# A nanobody against dynein light chain, mutation by mutation

The starting design was a 117-residue nanobody that lay across a largely helical face of a dynein light chain from rosids and reached onto the neighbouring loops. All structures and outcomes here were computed from predicted complexes, not measured.

Target sequence: MSGGRRRSFCGTHVDLGDVFAINGVKVVSADMPPFMQIHAVDCARKTFDSMEKFTSKTLALTLKKEFDGVYGPAWHCIVGTSFGSFVTHSVGGFLYFSMDQKLYILLFKTTVQKAD

Starting nanobody: QVQLAESGGGLVQPGGSLRLSCSASGGADRIKYMGWYRQAPGKQRELVASILLIGSGRTNYADSVKGRFTISRDNVEKRVYLEMNNLKPEDTAVYYCNALDRDNNYWGQGTQVTVSS

Backbone model:
């Protein structure tokens, strides 16, 4: 029988929806390994919740520094309620998500080219 | 290939406690995230608790278990625990260990928890 939820094949898919929902997050677009998406969402939620006074700059800086430290540079982060964006990013280094249905967070990686 | 093994399930009275254990073998050093899910009869599998094994070791809990359940990890081995306190009949379910490495998703076979007088 090839239908319904009795198929064991559901175990091969990563269902991130529960983790995102707990954090008040909806992922809009991603090119990023699931564990890194969880990391970003958790970092954003905990950073936001720890602020007495919210600033987009502090959230963006915290995310960028966390990802640079753990995964290596160069990460970039933009936080706002309304913005247009178009970026070129490294493979596996792109996440765009909303938090609390109003704050949008763009996190992406580029290569670093050192001057000689 | 990573293999996950759960243990610690059983029958317990309401208000009691259990400790679940999940161990990972066959590439455990690559695991970046581990979590506990549960599935009660007639319901969909749901997240209970999770722990990120990279960075600061951040945890998440479902609202229904906050303050009662604690997820933790073994500092030496890729093993996670779920300490379940003040258990209620609605916690009755099969509990599954889940793990992620960079590319793959792994599930254990499950351990039964039954909370009944």
């Amino acid at each position: 029988m090839s239908g319904g939820r009795r198929r064991s094949f559901c175990g091969t898919h990563v269902d991130l929806g529960d983790v995102f929902a707990i954090n008040g997050v909806k992922v809009v677009s991603a090119d990023m390994p699931p564990f890194m998406q969880i990391h970003a969402v958790d970092c954003a939620r905990k950073t936001f919740d720890s602020m007495e006074k919210f600033t987009s700059k502090t959230l963006a800086l915290t995310l960028k520094k966390e990802f640079d430290g753990v995964y290596g540079p160069a990460w970039h982060c933009i936080v706002g309620t309304s913005f247009g964006s178009f970026v070129t990013h490294s493979v596996g280094g792109f996440l765009y998500f909303s938090m609390d249905q109003k704050l949008y967070i763009l996190l992406f990686k580029t290569t670093v080219q050192k001057a000689d | 290939q990573v293999q996950l093994a759960e243990s610690g399930g059983g029958l317990v009275q309401p208000g009691g406690s259990l400790r679940l254990s999940c161990s990972a073998s066959g590439g455990a050093d690559r695991i970046k995230y581990m979590g506990w899910y549960r599935q009660a009869p007639g319901k969909q599998r749901e997240l209970v608790a999770s722990i990120l094994l990279i960075g600061s070791g951040r945890t998440n809990y479902a609202d229904s278990v906050k303050g009662r359940f604690t997820i933790s990890r073994d500092n030496v081995e890729k093993r996670v625990y779920l300490e379940m306190n003040n258990l209620k009949p609605e916690d009755t379910a099969v509990y599954y260990c889940n793990a992620l490495d960079r590319d793959n998703n792994y599930w254990g076979q499950g351990t039964q928890v039954t909370v009944s007088s």

Residues are numbered sequentially along each chain, not by an antibody scheme. The binder's Lys32, Ile54 and Arg102, one from each CDR, gathered around target Phe35. In CDR2, Leu52 rested on target His39 and Arg58 formed a salt bridge with target Asp42. In CDR3, Leu100 lay against target Val14 and Pro34, while framework residue Asn60 hydrogen-bonded to target Asn23 and Asp42. This design was the first lead, and mutations always refer to the binder.

## CDR2 and CDR3 around target Phe35

Predicted affinity for L52F/I54M showed a large decline from the current lead. Leu52 had touched target His39, and Ile54 a hydrophobic patch of target Phe35, Val70 and Tyr71. The bulkier ring or the longer methionine may have fitted poorly, but no reliable complex emerged to show which.

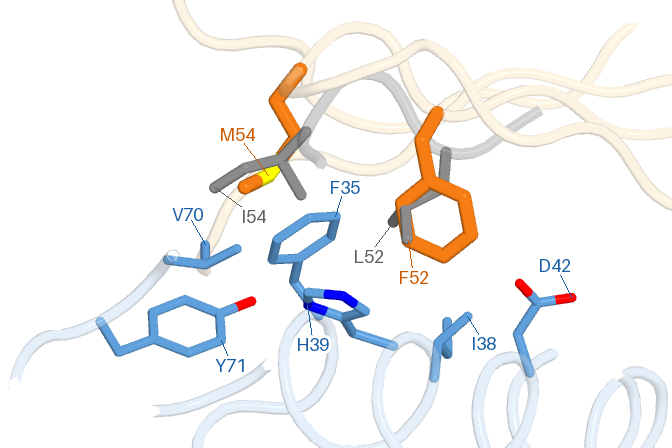
L52F/I54M near target Phe35, His39, Val70 and Tyr71, with old side chains gray, new ones orange and target residues blue. Throughout, dashed lines are the polar contacts of just the one model drawn; only those that persist from model to model count as bonds in the text.

L100I/R102K, compared with the current lead, was predicted to reduce affinity sharply. Leu100 had covered target Val14 and Pro34, and Arg102 target Pro33 and Phe35. Although both mutations were chemically conservative, the variant could not be placed with confidence.

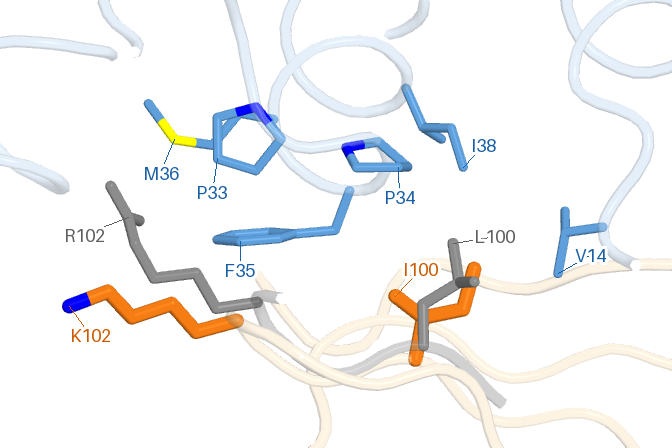
L100I/R102K beside target Val14, Pro33, Pro34 and Phe35.

L52P/G55A was expected to be highly detrimental to binding relative to the current lead. Leu52 had met target His39, whereas Gly55 had only grazed target Val70. No dependable pose was found, perhaps because adding proline and removing glycine both restrict a loop's backbone.

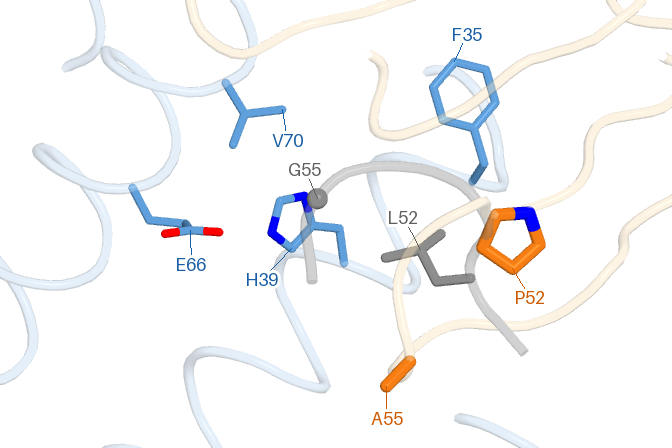
L52P/G55A near target His39, Glu66 and Val70.

Computed affinity for N105T showed no real departure from the current lead. Threonine stayed against target Val14 but lost asparagine's hydrogen bond to the backbone of target His13, suggesting that this bond contributed little. The mutation was not kept.

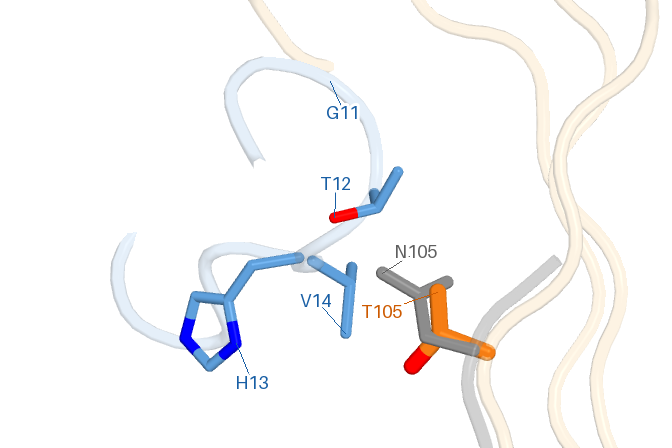
N105T beside target His13 and Val14.

R58H/R102L was predicted to bind more weakly than the current lead. His58 replaced the salt bridge to target Asp42 with a hydrogen bond and touched target Lys46, while Leu102 kept target Phe35 but left Pro33. Contacts also came and went elsewhere, with binder Leu52 losing target His39 and binder Leu100 losing target Val14, so no single cause stood out.

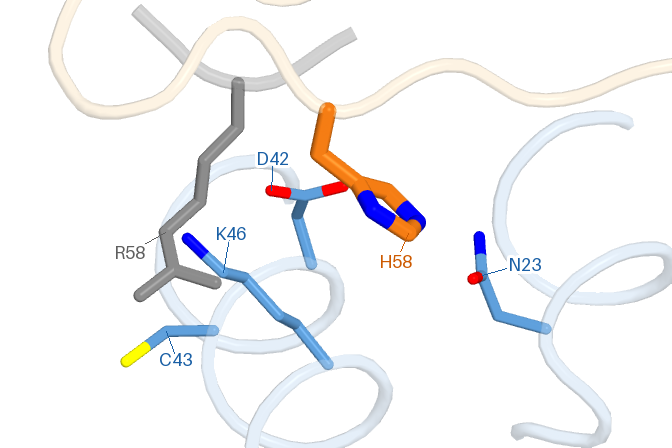
R58H near target Asp42, Cys43 and Lys46.

R102K/N105S was expected to benefit binding relative to the current lead, and it became the new lead. Lys102 lay on target Pro33 and Phe35 as arginine had. Ser105 retained target Val14 without the hydrogen bond to target His13. These contacts did not explain the gain, but the tolerance of lysine here cast suspicion on L100I in the earlier pair.

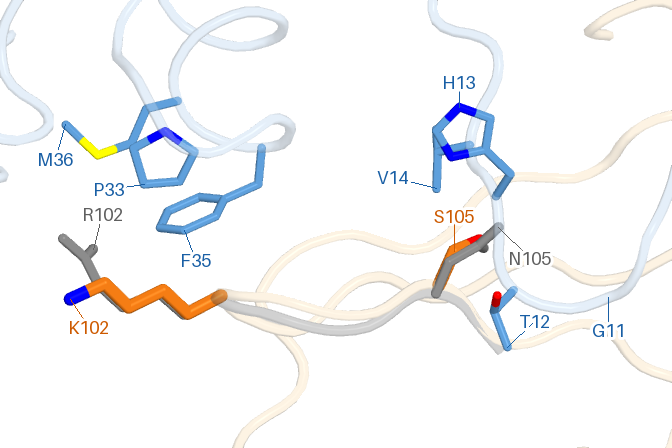
R102K/N105S with target His13, Val14, Pro33 and Phe35.

Predicted affinity for I54V/D101S/K102R improved on the current lead, and all three mutations were carried forward. The smaller Val54 still reached target Phe35, Val70 and Tyr71. Ser101, like the aspartate before it, only brushed target Phe35, and the restored Arg102 kept target Pro33 and Phe35. With contacts essentially unchanged, no one mutation could be credited.

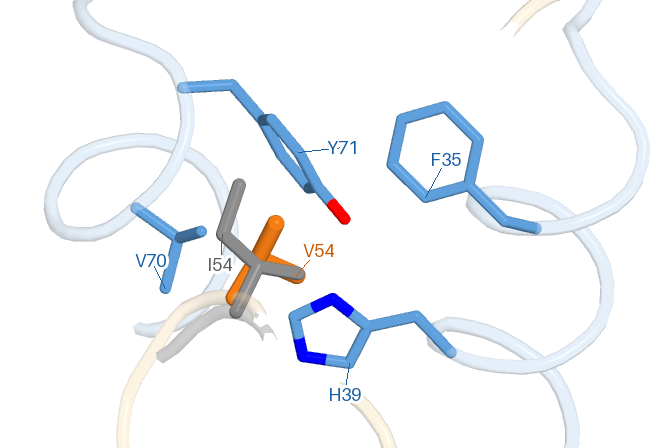
I54V beside target Phe35, Val70 and Tyr71.

## The hydrophobic surfaces at target Val14 and Val70

L100A/S105F, compared with the current lead, was predicted to reduce affinity greatly. Leu100 had spanned target Val14, Pro34 and Phe35, with Ser105 also on target Val14. No credible complex was obtained. Alanine may have left a gap, phenylalanine may have crowded the target loop, or both.

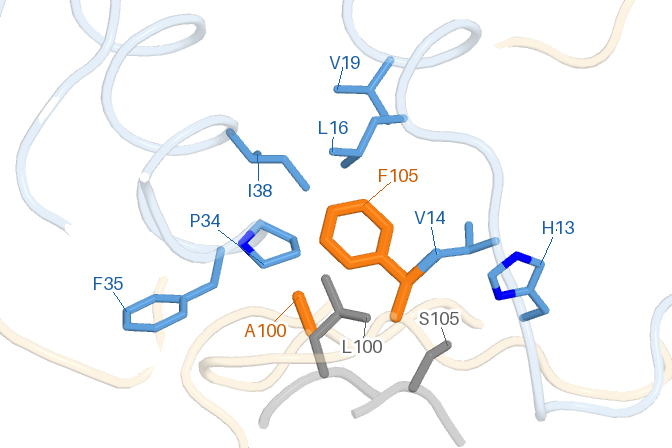
L100A/S105F near target Val14, Pro34 and Phe35.

S101V was expected to be detrimental to binding relative to the current lead. Serine's marginal contact with target Phe35 gave way to a valine with no consistent partner. So small a change in contacts hardly accounted for the decline, which might instead reflect the shape of CDR3.

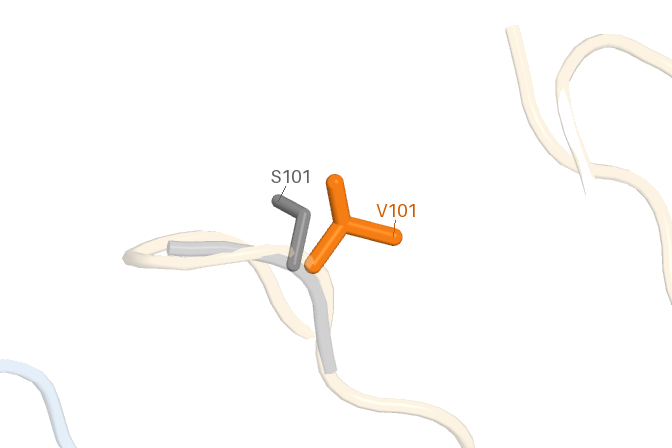
S101V, with no target residue close enough to be drawn.

Modelled affinity for V54G fell far below that of the current lead. Glycine removed the side chain that had met target Phe35, Val70 and Tyr71, and the binder's placement became uncertain. Lost hydrophobic packing and a looser loop were both plausible causes.

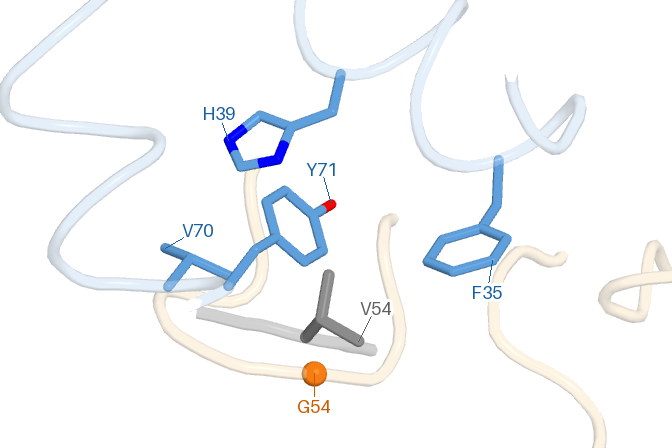
V54G near target Phe35, Val70 and Tyr71.

V54M, set against the current lead, was predicted to weaken binding severely. Methionine kept target Phe35 and Tyr71 but not Val70. Nearby, binder Arg58 gained a hydrogen bond to the backbone of target Asp42 but lost the lead's salt bridge to target Glu66, and binder Thr59 lost its backbone hydrogen bond to target Lys46. The longer side chain may have displaced CDR2.

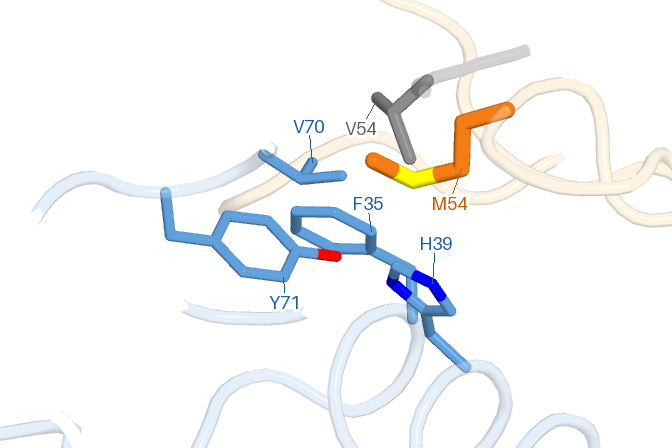
V54M beside target Phe35, Val70 and Tyr71.

S105I was expected to be strongly detrimental to binding relative to the current lead. Serine had sat against target Val14, whereas isoleucine only skimmed target Thr12 and Val14. Added hydrophobic bulk brought no better packing, suggesting that this site suited a smaller or more polar residue.

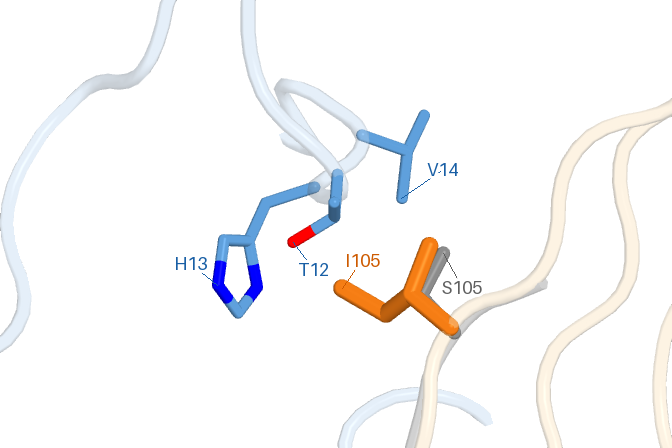
S105I next to target Thr12, His13 and Val14.

Computed affinity for Y33F/G55N/S105T declined from the current lead. Phe33 kept target Ile38, Thr105 kept target Val14, and Asn55 made only glancing contact with target Glu66 and Val70. Target Phe35 gained binder Leu52 as a partner but lost binder Leu100. The effects of the three mutations could not be separated.

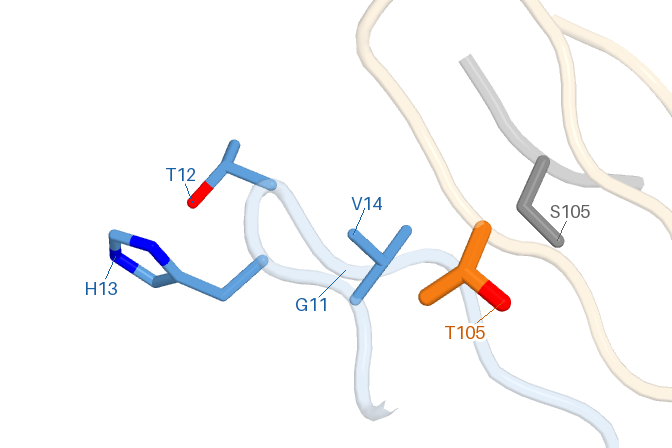
S105T beside target Thr12, His13 and Val14.

L100V, compared with the current lead, was predicted to reduce affinity steeply, and it yielded no trustworthy pose. Valine is shorter than leucine and branches closer to the backbone, so it probably could not bridge target Val14, Pro34 and Phe35. That reading also fitted the earlier variants carrying isoleucine or alanine here.

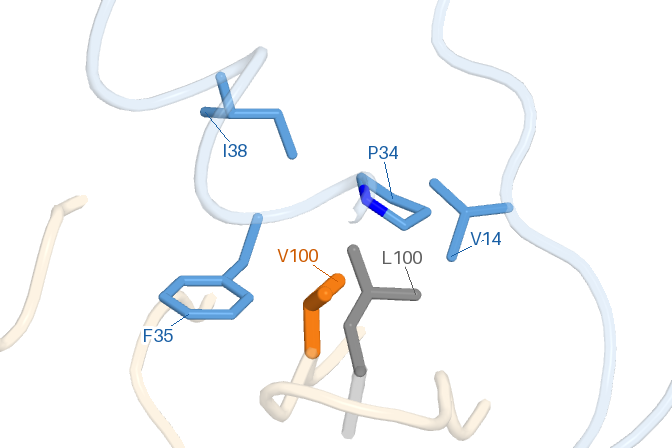
L100V near target Val14, Pro34 and Phe35.

## Along the target helix from Pro34 to Lys46

R58K/T59I/S105I was expected to be very harmful to binding relative to the current lead. Arg58 had paired with target Asp42 and Glu66, the Thr59 backbone with target Lys46, and Ser105 with target Val14. The new complex could not be modelled reliably. Because S105I had been damaging alone, the result said little about the other two mutations.

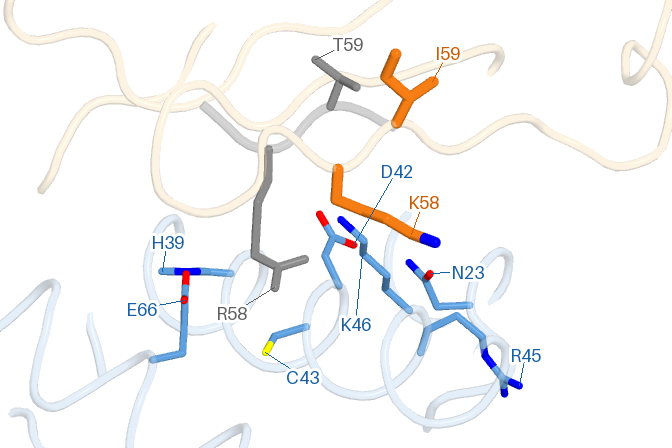
R58K/T59I near target Asp42, Lys46 and Glu66.

Predicted affinity for Y33M/V54L dropped below that of the current lead. Met33 kept target Ile38 and added Phe35, while Leu54 held target Val70 and Tyr71 but lost Phe35. Binder Asn60 also lost its hydrogen bond to target Asp42, and binder Arg58 came close to the like charge of target Lys46. Any of these losses or that repulsion could have contributed.

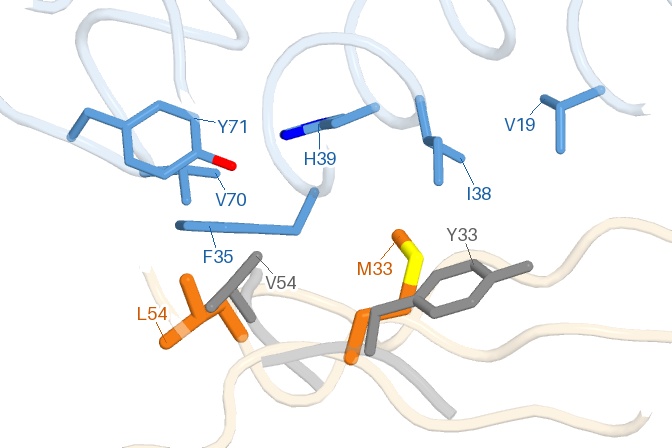
Y33M/V54L with target Phe35, Ile38, Val70 and Tyr71.

R58Y, compared with the current lead, was predicted to enhance affinity, and it was carried forward. Arginine had formed salt bridges with target Asp42 and Glu66 and touched Cys43. Tyrosine gave up those charge pairs and lay along target His39, Asp42, Cys43 and Lys46. A broad, neutral ring across successive helical turns apparently outweighed the salt bridges, and it also removed a positive charge from the neighbourhood of target Lys46.

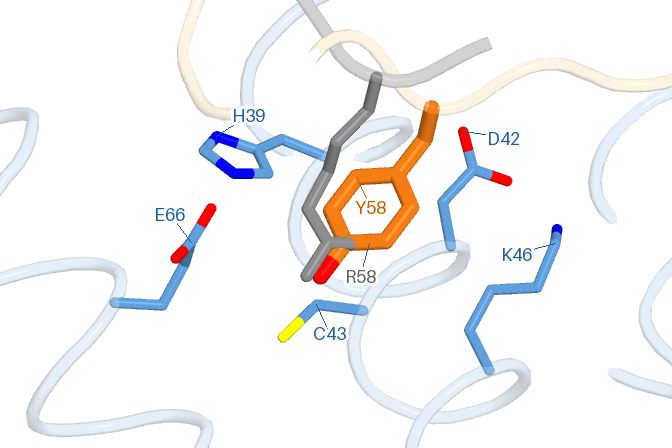
R58Y beside target His39, Asp42, Cys43, Lys46 and Glu66.

R102E/D103V was expected to be roughly neutral for binding relative to the current lead, and it was not kept. Glu102 touched target Pro33 and Phe35 despite the reversed charge, suggesting that the side chain's carbon stem mattered more than its tip. Val103 grazed target Gly11 and Thr12, where aspartate had made no lasting contact. Binder Ser105 gained a backbone hydrogen bond with target Gly11, without evident net benefit.

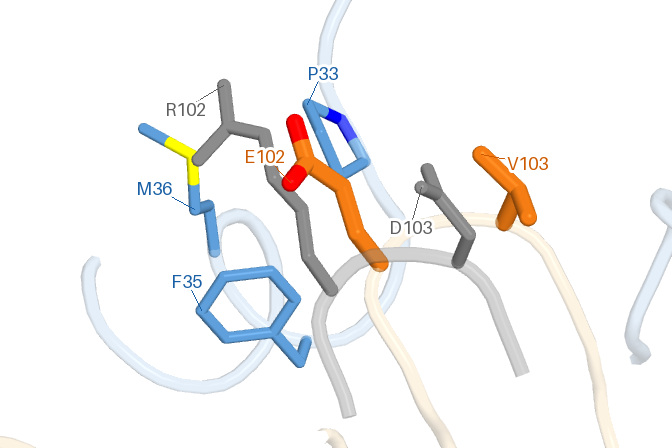
R102E/D103V near target Pro33, Phe35 and Met36.

## The whole interface

The best design was the R58Y variant, which carried I54V/R58Y/D101S/N105S and was predicted to bind far better than the starting nanobody.

Final sequence: QVQLAESGGGLVQPGGSLRLSCSASGGADRIKYMGWYRQAPGKQRELVASILLVGSGYTNYADSVKGRFTISRDNVEKRVYLEMNNLKPEDTAVYYCNALSRDNSYWGQGTQVTVSS

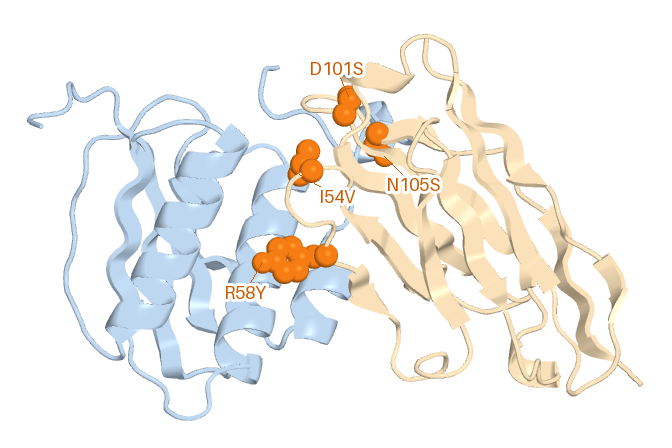
The final complex, with the target pale blue, the binder pale orange and side chains that differ from the start as orange spheres.

Its confidently modelled interface centred on target Phe35, surrounded by binder Lys32, Val54, Leu100 and Arg102. Binder Tyr33 and Leu52 covered target Ile38, and binder Tyr58 continued along the helix from target His39 to Lys46. Hydrogen bonds tied the backbones of binder Leu47 and Thr59 to target Asp18 and Lys46, respectively, and binder Asn60 to target Asn23 and Asp42.

In the binder, the predictions favored leucine at 100, a compact beta-branched residue such as valine or isoleucine at 54, and tyrosine at 58. They leaned toward a small polar residue at 105 and preferred serine to valine at 101, while position 102 appeared to accept long side chains of either charge. They argued most clearly against valine at 100, glycine or methionine at 54, and isoleucine at 105. Replacing Leu52, Gly55 or Tyr33 was also disfavored, although those positions were only ever changed alongside others.